# A helical minibinder for a PadR family transcriptional regulator

The starting design is a 64-residue, two-helix minibinder set against a PadR family transcriptional regulator. All structures and changes in binding described here are computer predictions, with no laboratory measurement behind them.

Target: MVPGQSQALANLRRGVVEHCILASLRSGERYGFDIARDLEGTLLASAGTLYPLLSRLRKTGLVASSWQESTEGPPRRYYRLTDDGEAALQAFESAWVPFRDAVDAALSDHPTPIDHSTVDHQEEPS

Starting design: SDDDDDDLDDLLDAPLAFFFEMERLRERLRRQGSPNAELVDRIYREAVPYHKRFRRFVRRRQRQ

Folding the sequences together gives this model.
Amino acid sequence: MVPGQSQALANLRRGVVEHCILASLRSGERYGFDIARDLEGTLLASAGTLYPLLSRLRKTGLVASSWQESTEGPPRRYYRLTDDGEAALQAFESAWVPFRDAVDAALSDHPTPIDHSTVDHQEEPS
Amino acid sequence: SDDDDDDLDDLLDAPLAFFFEMERLRERLRRQGSPNAELVDRIYREAVPYHKRFRRFVRRRQRQ
């Protein structure tokens, strides 16, 4: 672990990623490899981080899974959103948009001052 | 118990990560024109029946 990195930041990212996984399942059951491909390189560093998240979501009842046999490859594991998973996703969506907007507003309220300016930025409006 | 079944089910997930990484490696080597793509493909194909037997064994334990 890099010194000084917050465990709270890691937990925040995990919670966000878990809900993005739930959102990806609204359109129907998905093969685990397809979920991994969609999230890797943006929200996930590797497939090694996906399967623990899917296991956690399954154990908490937010997704269900099934196995499908394959004639040419390993058995495939498919995941689907449960009723509890949909409810959790809706709660997340309700909280996320105002949270995102508040963060964006805070970050944009203090633009870089002009190089020669002696006038401080006003706090109004925020 | 449900906890024991969950632990056994987690064990079945470990091979999925292996197959996913092997598919990614095989595709990267094919793009590079490497002859090692064929070695990786052979390893992948030979591992599939082993995983299927392992999964059958674990799932029979879960039904007991």

Along the binder's first helix, D6, D9, D10 and D13 face a basic patch formed by target R58, K59 and R77. Binder L12, L16 and F20 cover a largely nonpolar surface running from target W67 and Y51 to F33, and binder R24 pairs with target E40. The second helix lies against the target's S70 to P75 loop. Each step modifies the baseline, the best design up to that point.

## The acidic end of the first helix

Step 1 makes D13->N, and the modelled interface deteriorates sharply. Binder D13 forms a salt bridge with target R77, whereas the variant has no reliable bound pose. Asparagine is similar in size but neutral, so the charge seems to matter in this setting.

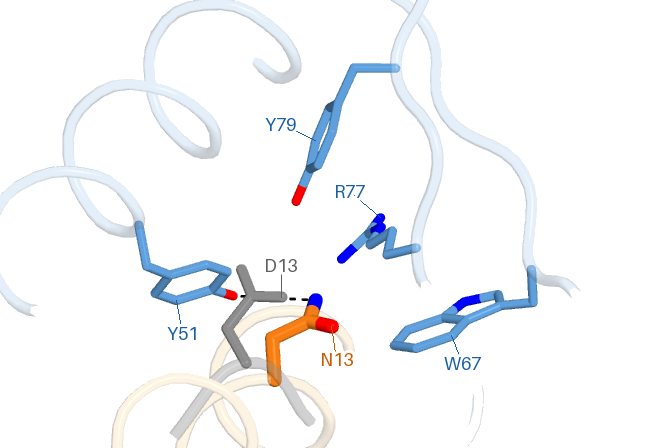
D13->N near target Y51, W67, R77 and Y79, with the old side chain gray, the new one orange and target residues blue. Only one of the repeated predictions is pictured each time, with dashes for its possible hydrogen bonds; the text goes by what most predictions agree on, which may be fewer bonds.

With D6->R/D13->S in step 2, the modelled interface again deteriorates severely. Both aspartates pair with target arginines, D6 with R58 and D13 with R77. The variant cannot be placed with confidence, plausibly because it gives up both pairs and brings a positive charge to a basic patch.

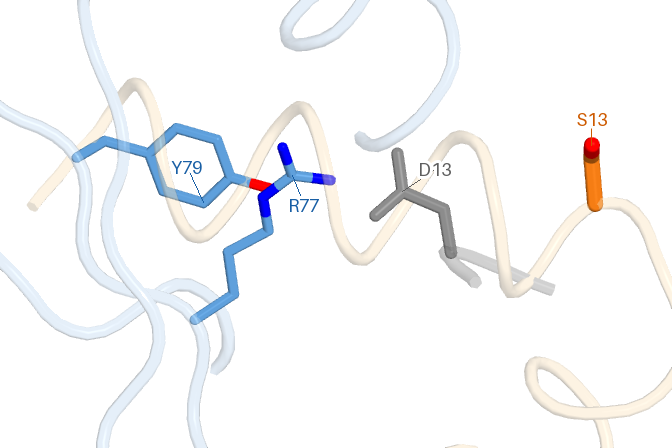
D13->S near target R77 and Y79, with the variant overlaid on the earlier pose.

## The proline loop and the surface around target F33

Step 3 tries F19->T/H51->T, and the modelled interface deteriorates markedly. Binder F19 rests on target P74, and binder H51 on P74 and P75. Rings stack well against proline, and the short threonines may fail to reach it. No dependable pose remains.

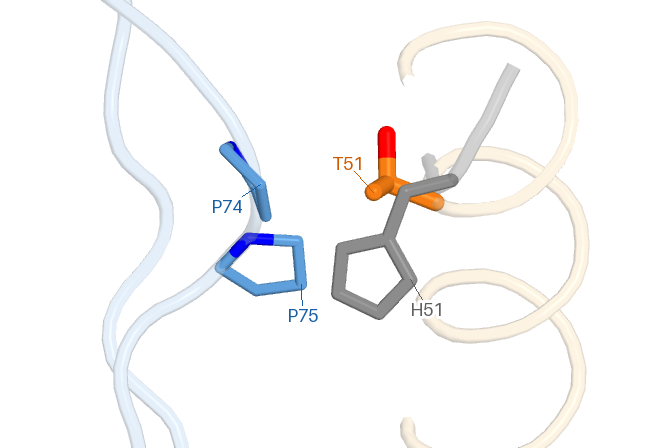
H51->T beside target P74 and P75.

E23->Q, in step 4, causes a large deterioration of the modelled interface. Binder E23 lies against target F33 without a salt bridge, so the contacts do not explain why a similarly shaped amide leaves the pose uncertain.

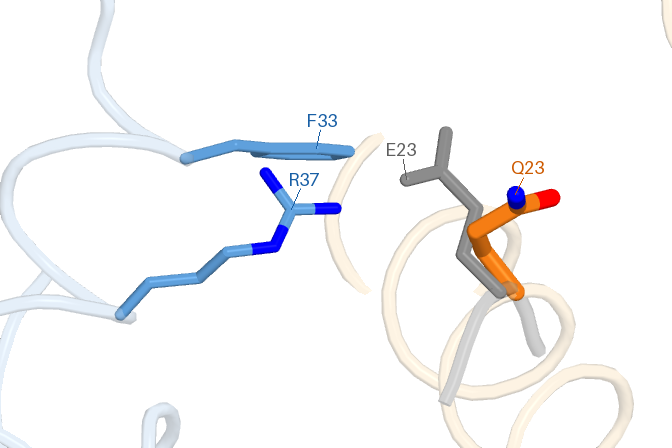
E23->Q near target F33 and R37, with the variant overlaid on the earlier pose.

In step 5, F19->I/F20->Q/H51->Y makes the modelled interface deteriorate steeply. Binder F19 and H51 contact the proline loop, while F20 covers target F33, A36 and A47. The variant has no trustworthy pose. Losing both phenylalanine rings is a possible cause, but the three effects cannot be separated.

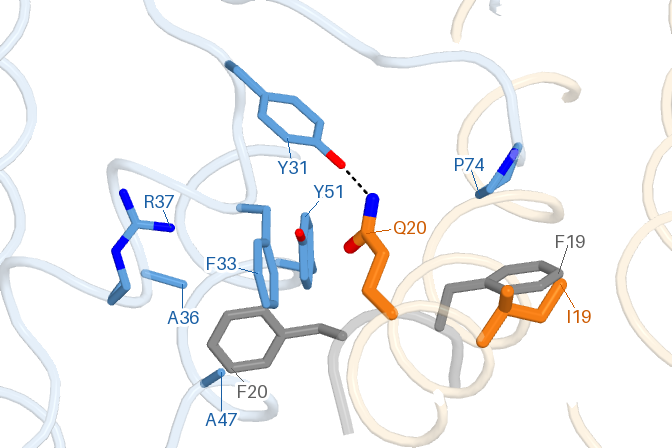
F20->Q and F19->I among target F33, A36, A47 and P74.

Step 6 introduces F20->Y/R24->K, and the modelled interface improves. Binder Y20 keeps the ring's packing on target F33, A36 and A47 and adds hydrogen bonds to E40 and the backbone of R37. Binder K24 preserves the salt bridge to E40, although binder E21 now sits near that like charge. The tyrosine hydroxyl appears to suit the polar rim of this patch, but neither substitution is tested alone. Both enter the baseline.

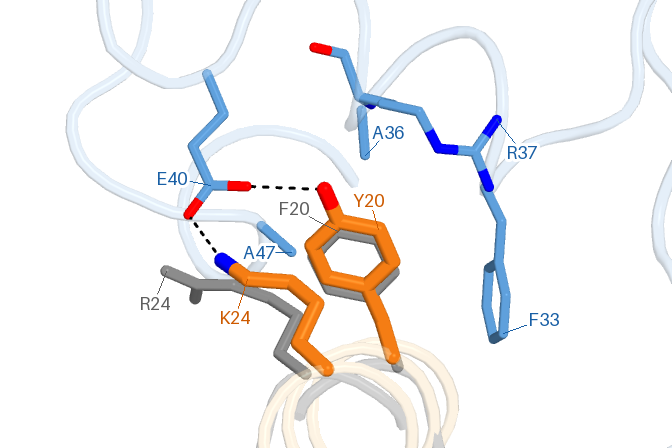
F20->Y and R24->K with target F33, A36, R37, E40 and A47.

The modelled interface also improves with H51->Y alone in step 7. In the baseline, binder H51 reaches only target P75, while tyrosine covers both P74 and P75, probably thanks to its larger ring. The substitution is kept. This points to the phenylalanine replacements as the trouble in step 5, though the background differs.

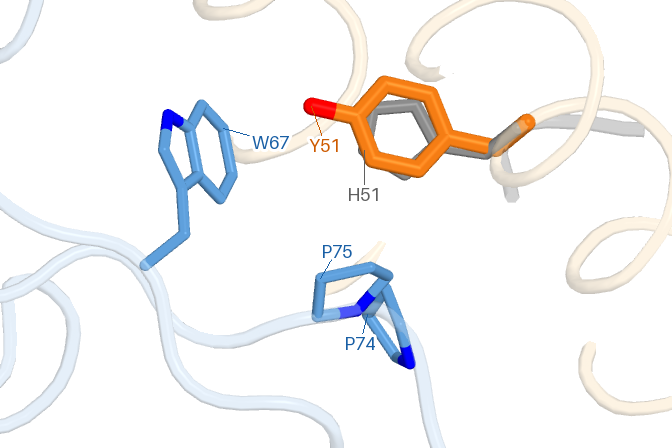
H51->Y beside target W67, P74 and P75.

Step 8 applies E23->Q to this baseline, and the modelled interface deteriorates. The pose survives, with Q23 on target F33 just as E23 is. Elsewhere, binder L16 gains contact with target R77, binder E21 hydrogen-bonds to the backbone of A47, and binder Y44 leaves G73. These shifts offer no clear reason for the preference for glutamate.

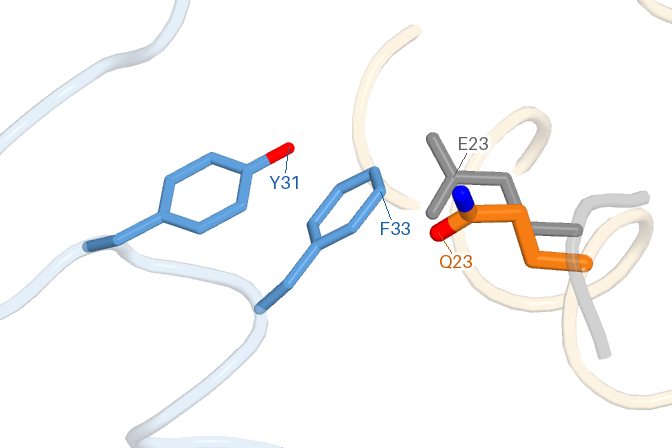
E23->Q next to target Y31 and F33.

## The first helix opposite target Y51 and W67

D9->N/L16->A/A17->L follows in step 9, where the modelled interface deteriorates greatly. Binder D9 bridges to target R58 and R77, L16 sits on target Y51 and W67, and A17 meets A47. The variant lacks a credible pose. Lost charge, a cavity at position 16 or crowding at 17 could each contribute.

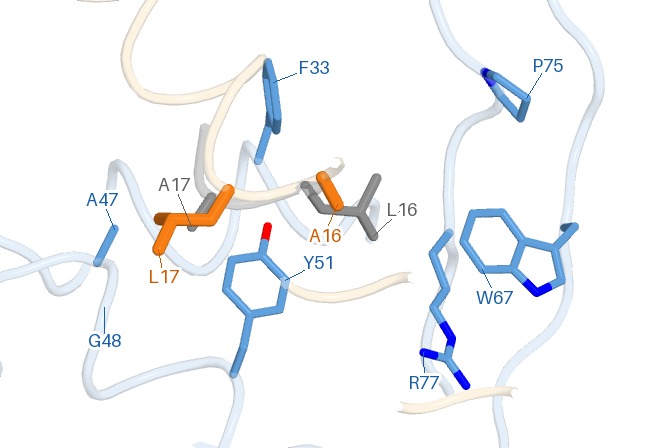
A17->L and L16->A near target A47, G48, Y51 and W67.

Step 10 repeats D13->N on the current baseline, and the modelled interface deteriorates drastically. Here binder D13 touches target Y51 and forms salt bridges with both R58 and R77. Removing its charge with no other change again leaves the binder without a settled pose.

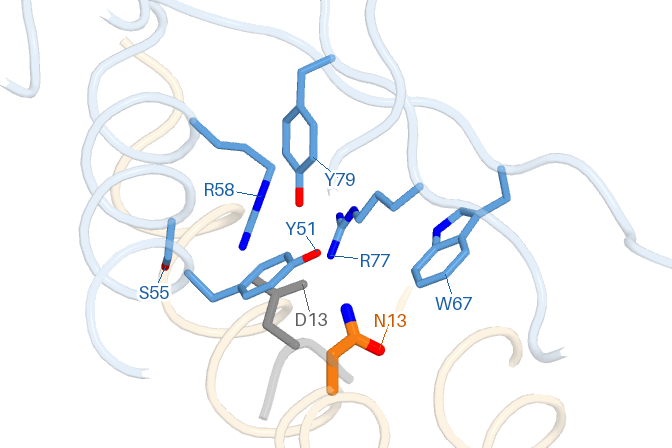
D13->N near target Y51, R58 and R77, with the variant overlaid on the earlier pose.

L11->A, in step 11, leaves the modelled interface essentially unchanged. Neither side chain makes a consistent contact with the target, which fits the result. The baseline retains leucine.

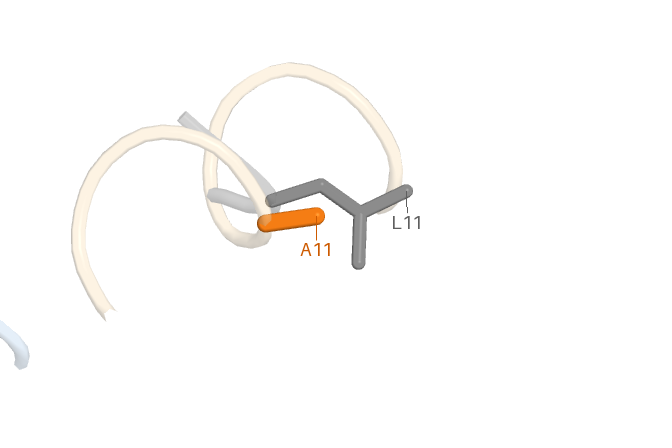
L11->A, with no target residue close enough to draw.

## Both helices, from the basic patch to the loop

Step 12 combines D13->N/L39->E/R55->H, and the modelled interface improves. Binder N13 trades the salt bridges for hydrogen bonds to target R77, Y79 and the backbone of target Y51, as suits an amide that can both donate and accept. Binder H55 stays on target W67 and P75 but lacks the arginine's bridge to E69, and position 39 makes no steady contact in either form. Binder L16 gains target R77, while D10 loses its bridge to R58 and Y44 loses P74.

Since D13->N fares badly alone, its value evidently depends on one or both companion substitutions, and the contacts do not reveal how. All three join the baseline.

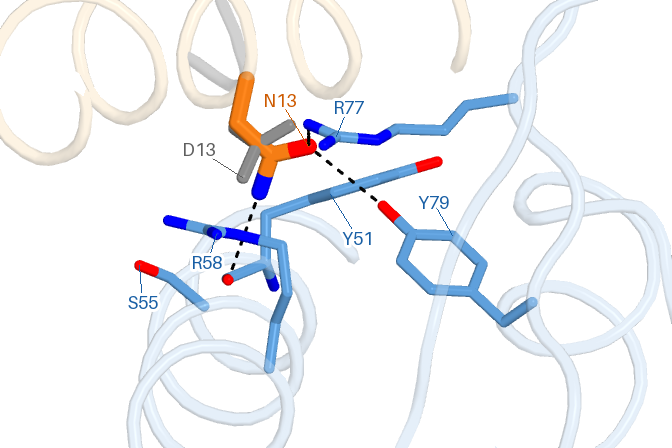
D13->N among target Y51, S55, R58, R77 and Y79.

After A47->D on the binder in step 13, the modelled interface deteriorates heavily and the pose becomes unreliable. The alanine has no regular target contact, so no lost interaction accounts for this. A carboxylate may be poorly accommodated near the proline loop, or may disturb the binder's own helix.

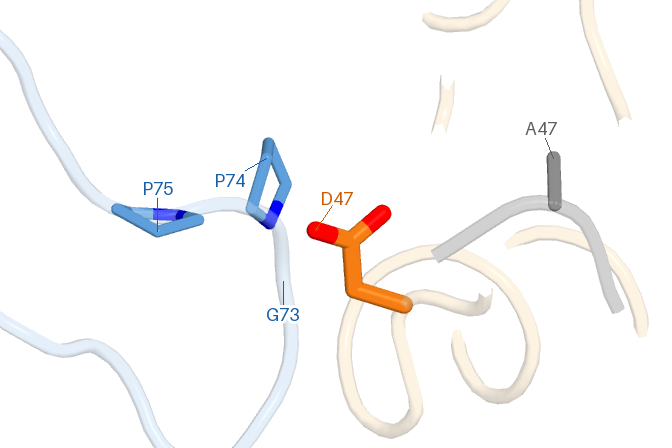
Binder A47->D near target G73, P74 and P75, with the variant overlaid on the earlier pose.

Step 14 makes F19->A/R59->M, and the modelled interface deteriorates substantially. Binder F19 packs against target P74, whereas alanine only grazes P74 and F33. Binder M59 retains the arginine's contact with W67. Binder N13 loses its bond to the target Y51 backbone, and Y44 shifts from G73 to P74. The missing ring is the likelier cause, in line with steps 3 and 5, though position 19 never changes alone.

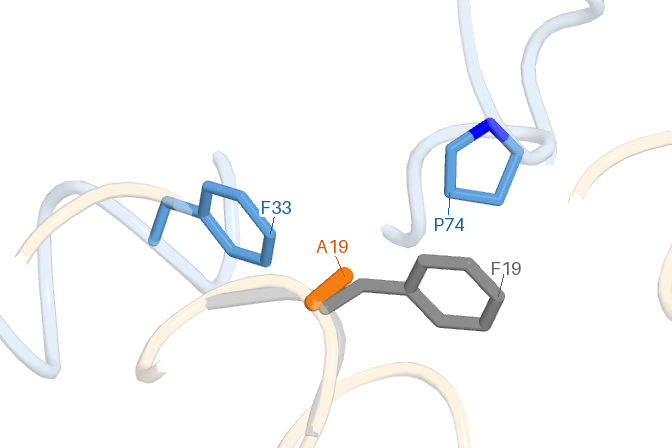
F19->A beside target F33 and P74.

For L12->M/L16->F/K52->R in step 15, the modelled interface deteriorates by a wide margin. Binder M12 stays on target W67, and R52 keeps the lysine's contacts with the loop. Binder F16, however, abandons W67 and R77 for G32, F33 and A36, retaining only target Y51. Binder N13 loses its bonds to target Y51 and Y79, and A17 loses A47. This suggests that phenylalanine fits the leucine's site poorly and unsettles its neighbours.

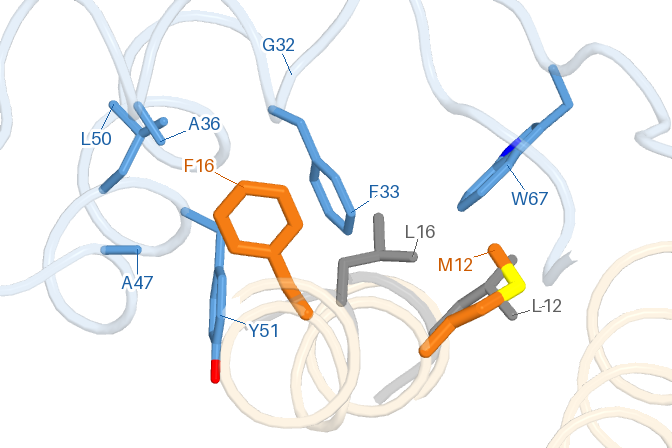
L16->F and L12->M among target G32, F33, A36, Y51 and W67.

Step 16 pairs E23->Q/N36->A, and the modelled interface deteriorates strongly, leaving no convincing pose. Binder E23 contacts target F33, while N36 has no persistent target contact. E23->Q is the natural suspect given steps 4 and 8, but N36->A may contribute.

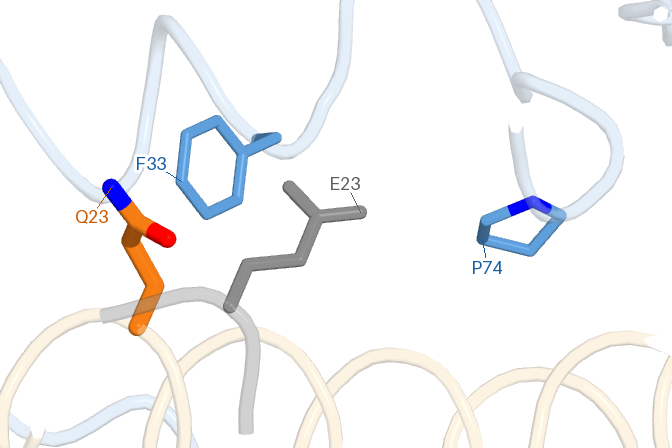
E23->Q near target F33 and P74.

## The resulting interface

The best design is that of step 12, carrying D13->N/F20->Y/R24->K/L39->E/H51->Y/R55->H. Its interface is predicted with confidence and is greatly improved over the start.

Final design: SDDDDDDLDDLLNAPLAFFYEMEKLRERLRRQGSPNAEEVDRIYREAVPYYKRFHRFVRRRQRQ

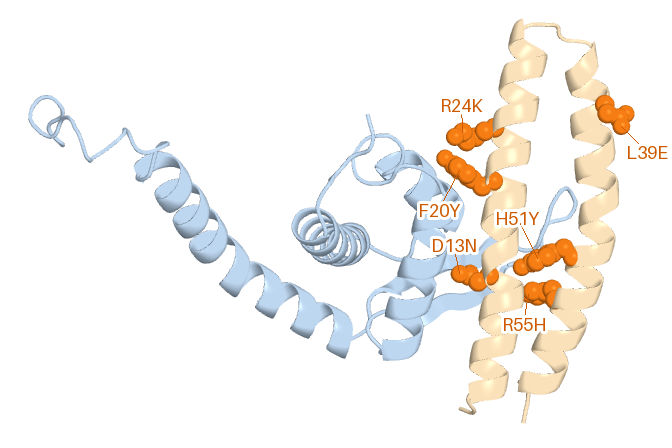
The whole final complex, with the target pale blue, the binder pale orange and side chains that differ from the start as orange spheres.

## What the target wants from a binder

The predictions favor acidic side chains at binder positions 6, 9 and 10, facing target R58, K59 and R77. Position 13 takes aspartate, or a hydrogen-bonding asparagine when E39 and H55 accompany it. Leucines at 12 and 16 suit the surface around target W67, with a small alanine at 17.

Aromatic rings at binder 19 and 51 cover the target's prolines, with tyrosine preferred to histidine at 51, while binder K52 hydrogen-bonds to the loop backbone. Binder Y20 and K24 together serve the patch from target F33 to E40. Position 23 favors glutamate over glutamine for reasons that remain unclear, and position 11 tolerates alanine.

The clearest substitutions to avoid are D13->N on its own, E23->Q and binder A47->D. On evidence from combined substitutions only, the predictions also disfavor removing the rings at 19 and 20, shrinking or enlarging L16, and replacing the aspartates at 6 and 9.